Target, a chorismate mutase from Brevundimonas: MRAILDRLDRRLVILLALRLKVADAMAAFKSPGTVRDPARIAAVIDHVRQLAETVDLSPDLVEALWRQLMQASAVRQARLVALHRKAGDAAAGLPVHQNSQP

Starting design, a 74-residue minibinder: MRRRSRRELRRAIRVLKRRIRRLMRRASPLIRRSLREIYEFLEAIESQDFDPEFVESVIEQIDDLLDYIEEELQ

Folding the sequences together gives this model.
Amino acid sequence: MRAILDRLDRRLVILLALRLKVADAMAAFKSPGTVRDPARIAAVIDHVRQLAETVDLSPDLVEALWRQLMQASAVRQARLVALHRKAGDAAAGLPVHQNSQP
Amino acid sequence: MRRRSRRELRRAIRVLKRRIRRLMRRASPLIRRSLREIYEFLEAIESQDFDPEFVESVIEQIDDLLDYIEEELQ
Repeated sequence: MRAILDRLDRRLVILLALRLKVADAMAAFKSPGTVRDPARIAAVIDHVRQLAETVDLSPDLVEALWRQLMQASAVRQARLVALHRKAGDAAAGLPVHQNSQP
Repeated sequence: MRRRSRRELRRAIRVLKRRIRRLMRRASPLIRRSLREIYEFLEAIESQDFDPEFVESVIEQIDDLLDYIEEELQ
């Protein structure tokens, strides 16, 4: 019994980590203001609540978990974007004309 | 869904790693960091004894992600 739960928990952790990596990669192509889009958050929550019902899992439990995941992901993404904007500003210490090259 | 052998899955991961390295050469520093994290994630998966079916599903998700990244870099 415990070996079965350990195997499931390892898969869950790996999938959660993968979800974070996917979200980070997608966020890298977005402006900082779109990371916490309320409409996208609501759509994700609606989807996972509906999915939970199909497998007899509490929709309220799943919503609480996904809100924590998305909040952690959004905080991490905002920090990473801010760090790279600072690094980009330092590297681009030259005037704006630096980016006029085609 | 066809079950790939562990040997075939290791080969698929090597192919993904090569693809990641190619994309990293074209990527900005932020995107390159994301690609590096995916690369390290693949190494973490390889180091653990997950069943082939689970590894297959993870590879498929990463393939889709790399397709997305490659399209965005175009």

The site lay on the target's helices, where a hydrophobic strip (I14, L15, L18, V22, A25, M26, F29) ran between R10 and R11 at one end and R76 and L80 near the other. The binder covered it with its second and third helices and their connecting loop. All structures and outcomes were computed, and none was tested experimentally. Each variant changed binder residues in the reference, the best design up to that point.

## Variant 1

The changes were D51->E + V58->I. Loop residue D51 formed a salt bridge with target R11, while V58 grazed target I14 and L18. Predicted affinity increased, and this variant became the reference. E51 bridged both target R7 and R11, plausibly through its longer reach, and I58 also brushed target L15. Either could have helped.

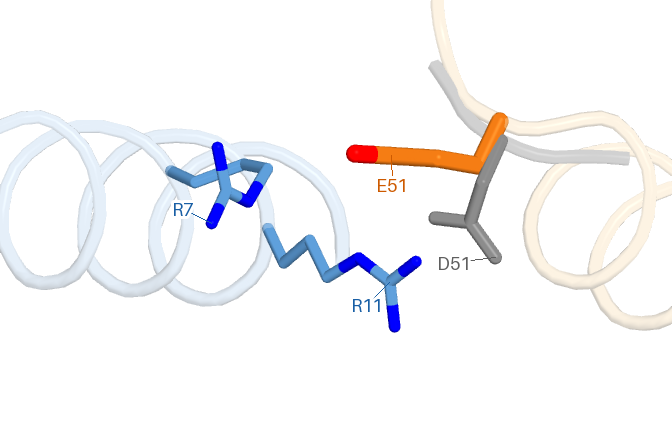
D51->E beside target R7 and R11, with the old side chain gray, the new one orange and target residues blue. The close-ups each come from a single predicted structure, whose polar contacts are dashed; the discussion ignores those that don't recur across predictions.

## Variant 2

In L30->I + F50->K + L73->V, L30 had rested on target A28, L80 and H84, F50 on target R10 and I14, and L73 lightly on target F29. Predicted binding was greatly reduced. I30 lost target L80, V73 had no steady contact, and K50 only skimmed target I14. Replacing an aromatic ring with a positive charge near arginines was a likely cost.

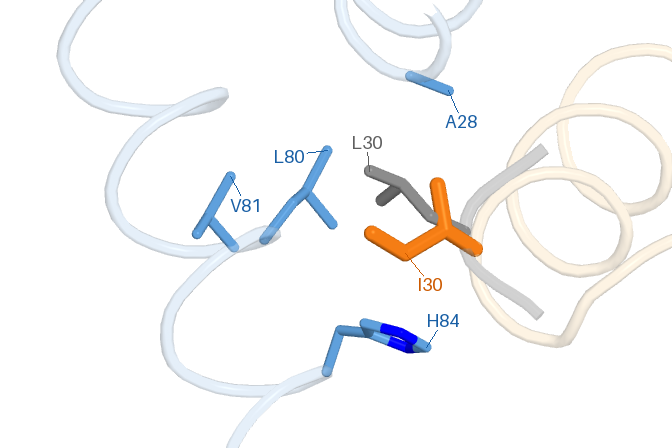
L30->I with target A28, L80, V81 and H84.

## Variant 3

Next came E37->W + L65->F + E72->L. E37 paired with target K21 and R76 near the like-charged D24, L65 lay against target V22 and A25, and E72 against target F29. The modelled interaction got far weaker. No reliable pose emerged, so crowding by the larger rings remained only a guess.

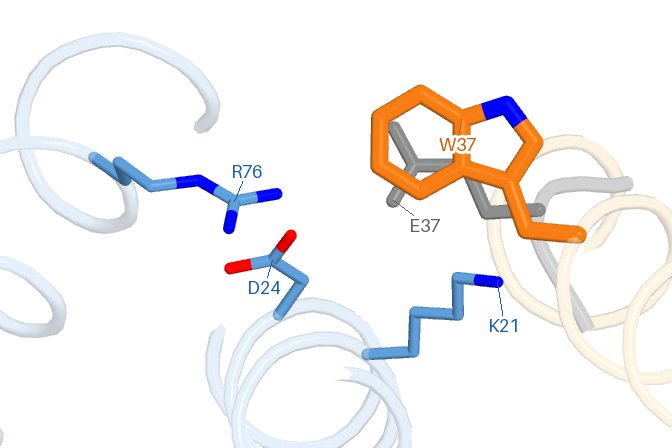
E37->W with target K21, D24 and R76.

## Variant 4

This variant carried Q48->E + S57->F + E72->K. Q48 hydrogen-bonded to target R10, S57 had no stable partner, and E72 leaned on target F29. Predicted binding was improved, and all three changes entered the reference. E48 formed a salt bridge with target R10, F57 covered target L15, and K72 stayed on target F29. Charge pairing and added hydrophobic burial were both plausible contributors.

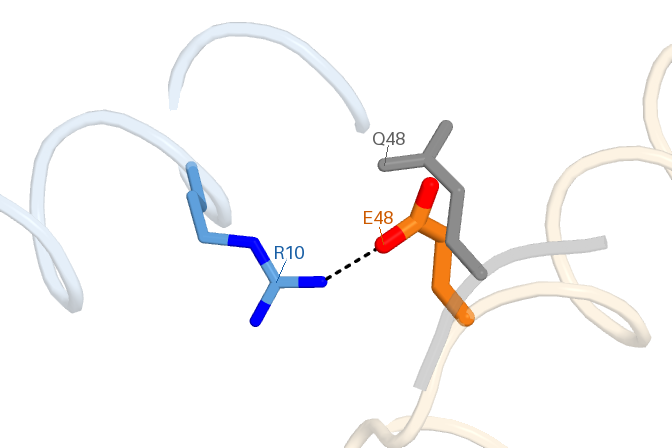
Q48->E beside target R10.

## Variant 5

S34->A + E43->S altered two residues of helix 2: S34 sat against target A25, and E43 made no lasting contact. Predicted binding was essentially unchanged, so the reference stayed. A34 still met target A25, suggesting that the hydroxyl was dispensable, and S43 remained uninvolved.

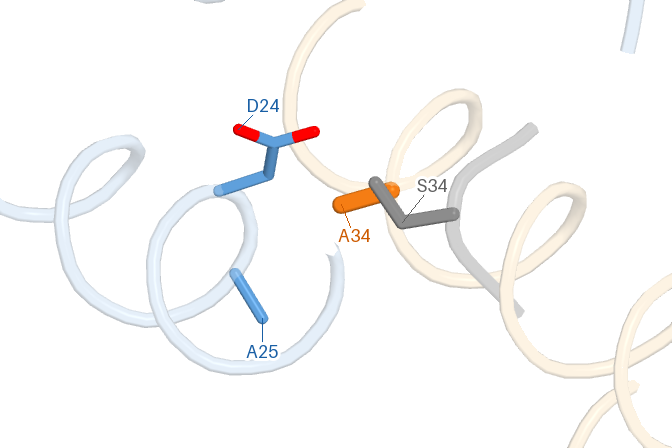
S34->A with target D24 and A25.

## Variant 6

Before L30->I + D49->E, L30 touched target A28 and L80, and D49 just reached target R10. Predicted affinity held about steady. I30 traded target L80 for H84, and E49 stayed peripheral. This tolerance of I30 pointed to F50->K or L73->V as the liability in variant 2.

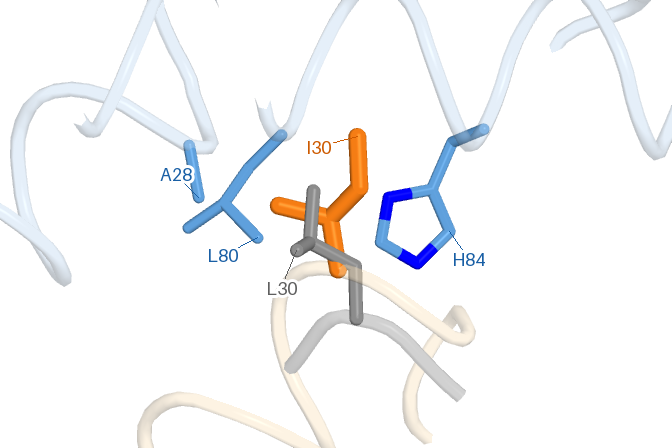
L30->I with target A28, L80 and H84.

## Variant 7

F41->L + E51->R + Y68->K replaced a ring on target I14, L18 and K21, a salt bridge to target R11, and a ring on target M26 and F29, respectively. The modelled interaction got weaker. L41 kept the same partners, but R51 faced the like charge of target R11, and K68 retained only slight contact with target M26. Repulsion and lost aromatic packing probably both mattered.

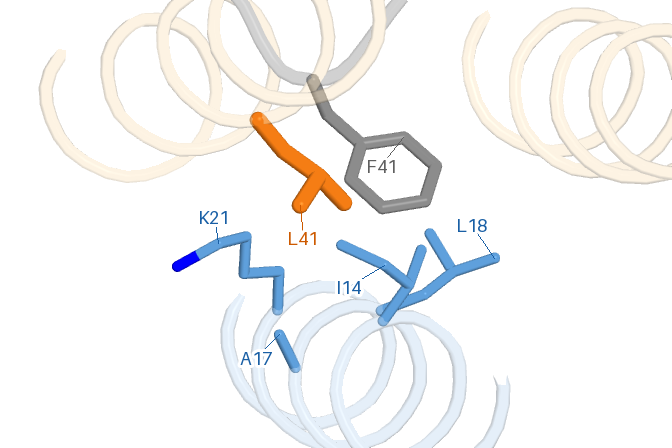
F41->L with target I14, A17, L18 and K21.

## Variant 8

In L30->R + E48->D, the original leucine contacted target A28 and L80, and the glutamate paired with target R10. Predicted binding was about the same. R30 kept target A28, and D48 preserved the salt bridge despite its shorter chain. Position 30 appeared permissive.

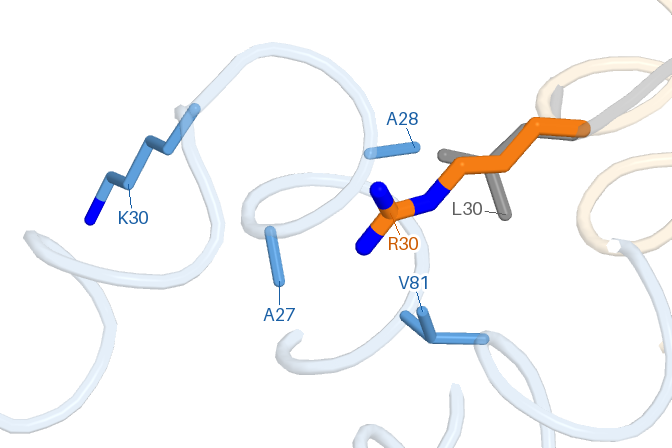
L30->R with target A27, A28, K30 and V81, the old binder laid onto the new pose.

## Variant 9

E37->Q + E48->M removed two acids: E37, which bridged target R76 near D24, and E48, which bridged target R10. Predicted affinity scarcely moved. Q37 settled against target K21, and M48 against target R10 and I14. Either the salt bridges contributed little, or the new packing compensated for them.

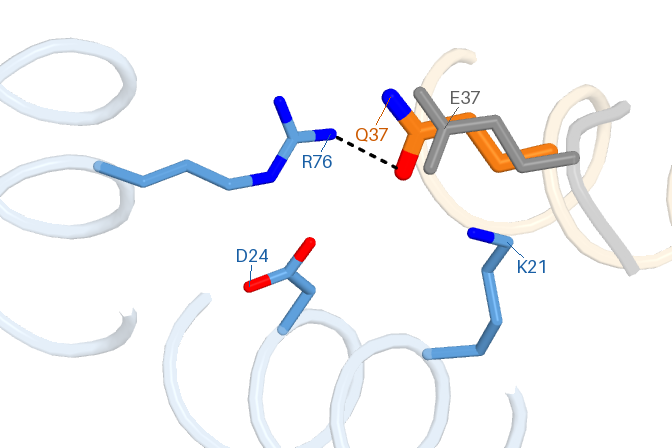
E37->Q with target K21, D24 and R76.

## Variant 10

F41->H + F54->I exchanged two phenylalanines, F41 on target I14, L18 and K21, and F54 on target R11, I14 and L15. Predicted affinity decreased sharply. H41 kept its partners and hydrogen-bonded to the backbone of target I14, but I54 made no steady contact, and binder I45 lost target I14. Thinner hydrophobic cover there was the likely cause.

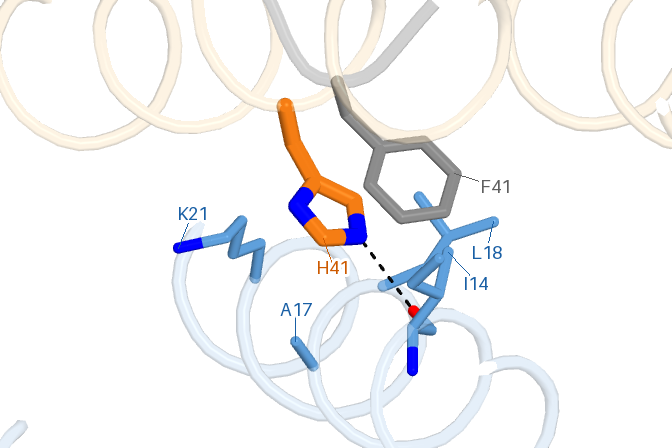
F41->H with target I14, A17, L18 and K21.

## Variant 11

With E37->F + E53->D, both original residues held salt bridges, E37 to target R76 and E53, on helix 3, to target R11. Predicted binding was much reduced. F37 lay on target K21, while D53 had no lasting partner. Since glutamine had been tolerated at 37, a ring ill suited to these charged surroundings, or the shortened acid at 53, seemed more likely responsible than the lost R76 bridge.

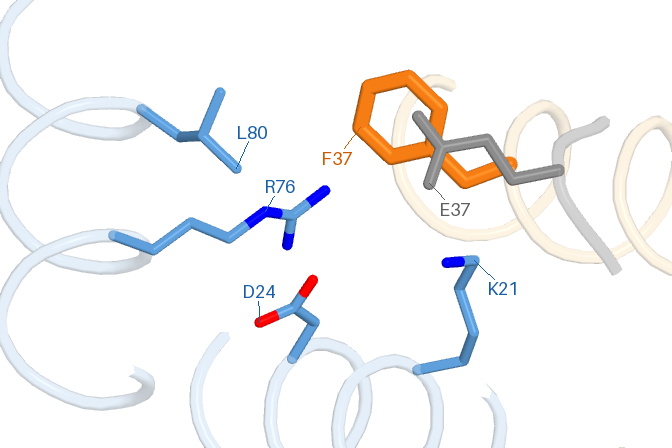
E37->F with target K21, D24, R76 and L80.

## Variant 12

F41->L + F54->M returned to the two rings that shared target I14. The modelled interaction became much weaker. L41 still touched target L18 and K21, and M54 target R11 and L15, but neither held I14. Hydrophobicity alone seemed insufficient without the breadth of the rings.

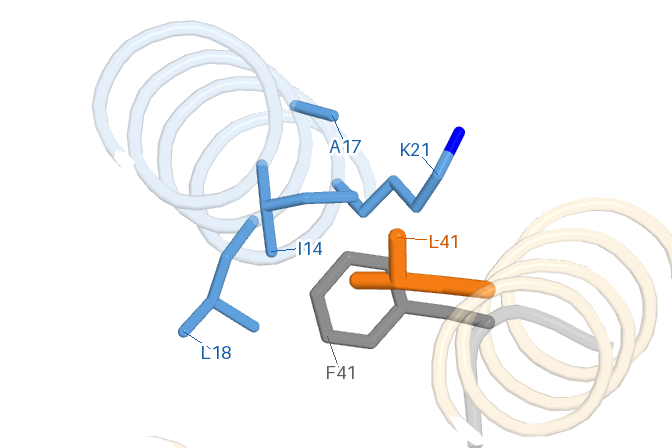
F41->L with target I14, A17, L18 and K21.

## Variant 13

The changes were F50->K + F54->D + I62->Y. F50 covered target R10 and I14, F54 target R11, I14 and L15, and I62 target L18. Predicted affinity decreased steeply. The pose shifted: K50 had no stable contact, D54 bridged target R10 and R11, and Y62 met target L18 and K21. The new salt bridges apparently could not replace aromatic packing, although the larger Y62 may also have displaced the binder.

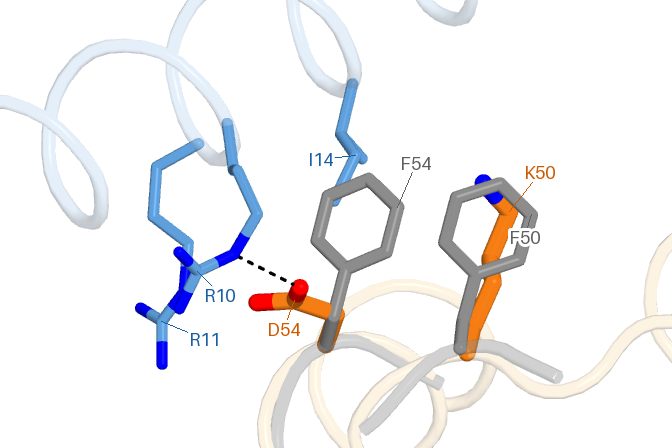
F54->D and F50->K with target R10, R11 and I14, the old binder laid onto the new pose.

## Variant 14

In E51->H + Q61->I, E51 had paired with target R11 and Q61 had rested on target L18. Predicted binding was effectively unchanged. H51 only grazed target R11, and I61 stayed on target L18. The bridge from 51 thus looked expendable, unless the more hydrophobic I61 offset its loss.

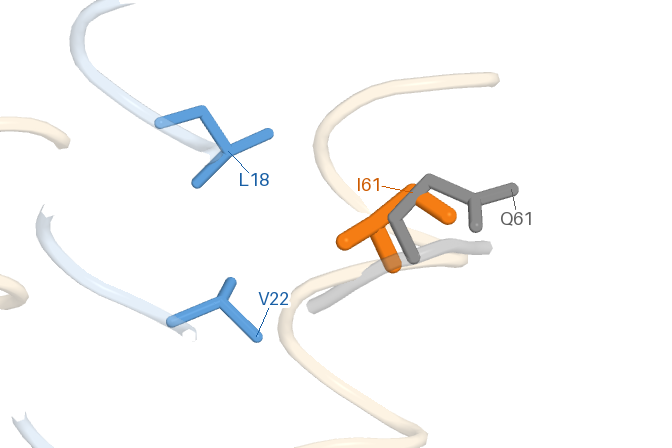
Q61->I with target L18 and V22.

## Variant 15

E48->Y + F57->R + I69->V replaced residues engaging target R10, L15 and F29, respectively. Predicted binding was reduced. V69 still reached target F29, but neither Y48 nor R57 found a steady partner. Uncovering target L15 was a plausible cost, though not separable from the other changes.

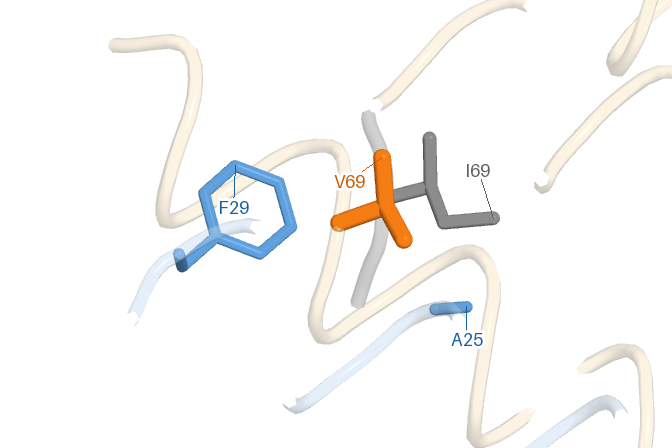
I69->V with target A25 and F29.

## Variant 16

In E37->K + Q61->M + K72->E, E37 had bridged target R76, Q61 had touched target L18, and K72 target F29. Predicted affinity decreased. M61 and E72 kept those contacts, whereas K37 made only glancing contact with target K21 and R76. A positive charge between two basic residues probably fitted poorly, although reverting position 72 may have contributed.

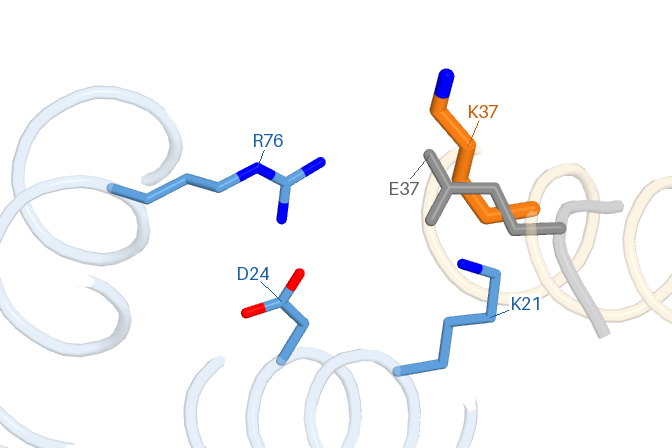
E37->K with target K21, D24 and R76.

## The resulting design

Variant 4 was the best overall, carrying Q48->E + D51->E + S57->F + V58->I + E72->K relative to the start. Its interface was confidently modelled and its predicted binding improved.

Final sequence: MRRRSRRELRRAIRVLKRRIRRLMRRASPLIRRSLREIYEFLEAIESEDFEPEFVEFIIEQIDDLLDYIEEKLQ

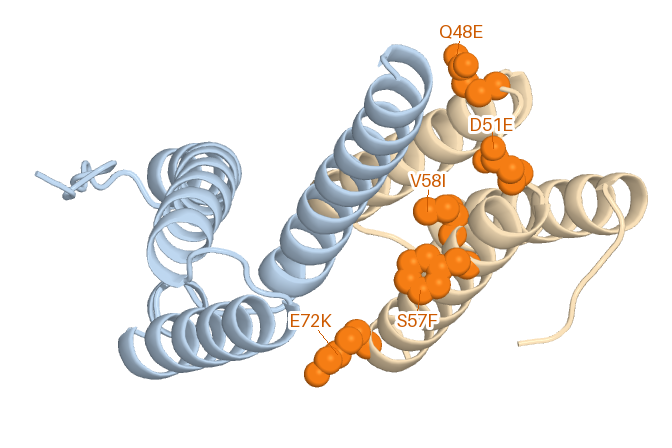
The whole final complex, with the target pale blue, the binder pale orange and side chains that differ from the start as orange spheres.

## What this target wants from a binder

The predictions favored aromatic cover of target I14, L15 and L18, supplied by phenylalanines at binder positions 41, 50, 54 and 57. Every variant that replaced one had weaker predicted binding, although always alongside other changes. Further along the strip, the favored design kept aliphatic I62 and L65 on target L18, V22 and A25, with I31, Y68, I69 and L73 around target F29.

Acids at binder positions 48, 51 and 53 complemented the target's arginines, though those at 48 and 51 could be replaced without clear predicted loss. Position 37 accepted glutamate or glutamine, small residues served at 34, and 30 and 61 tolerated some variety. The predictions argued against positive charge at 37, 50, 51 or 57, bulky rings at 37, and above all giving up the aromatic packing around target I14.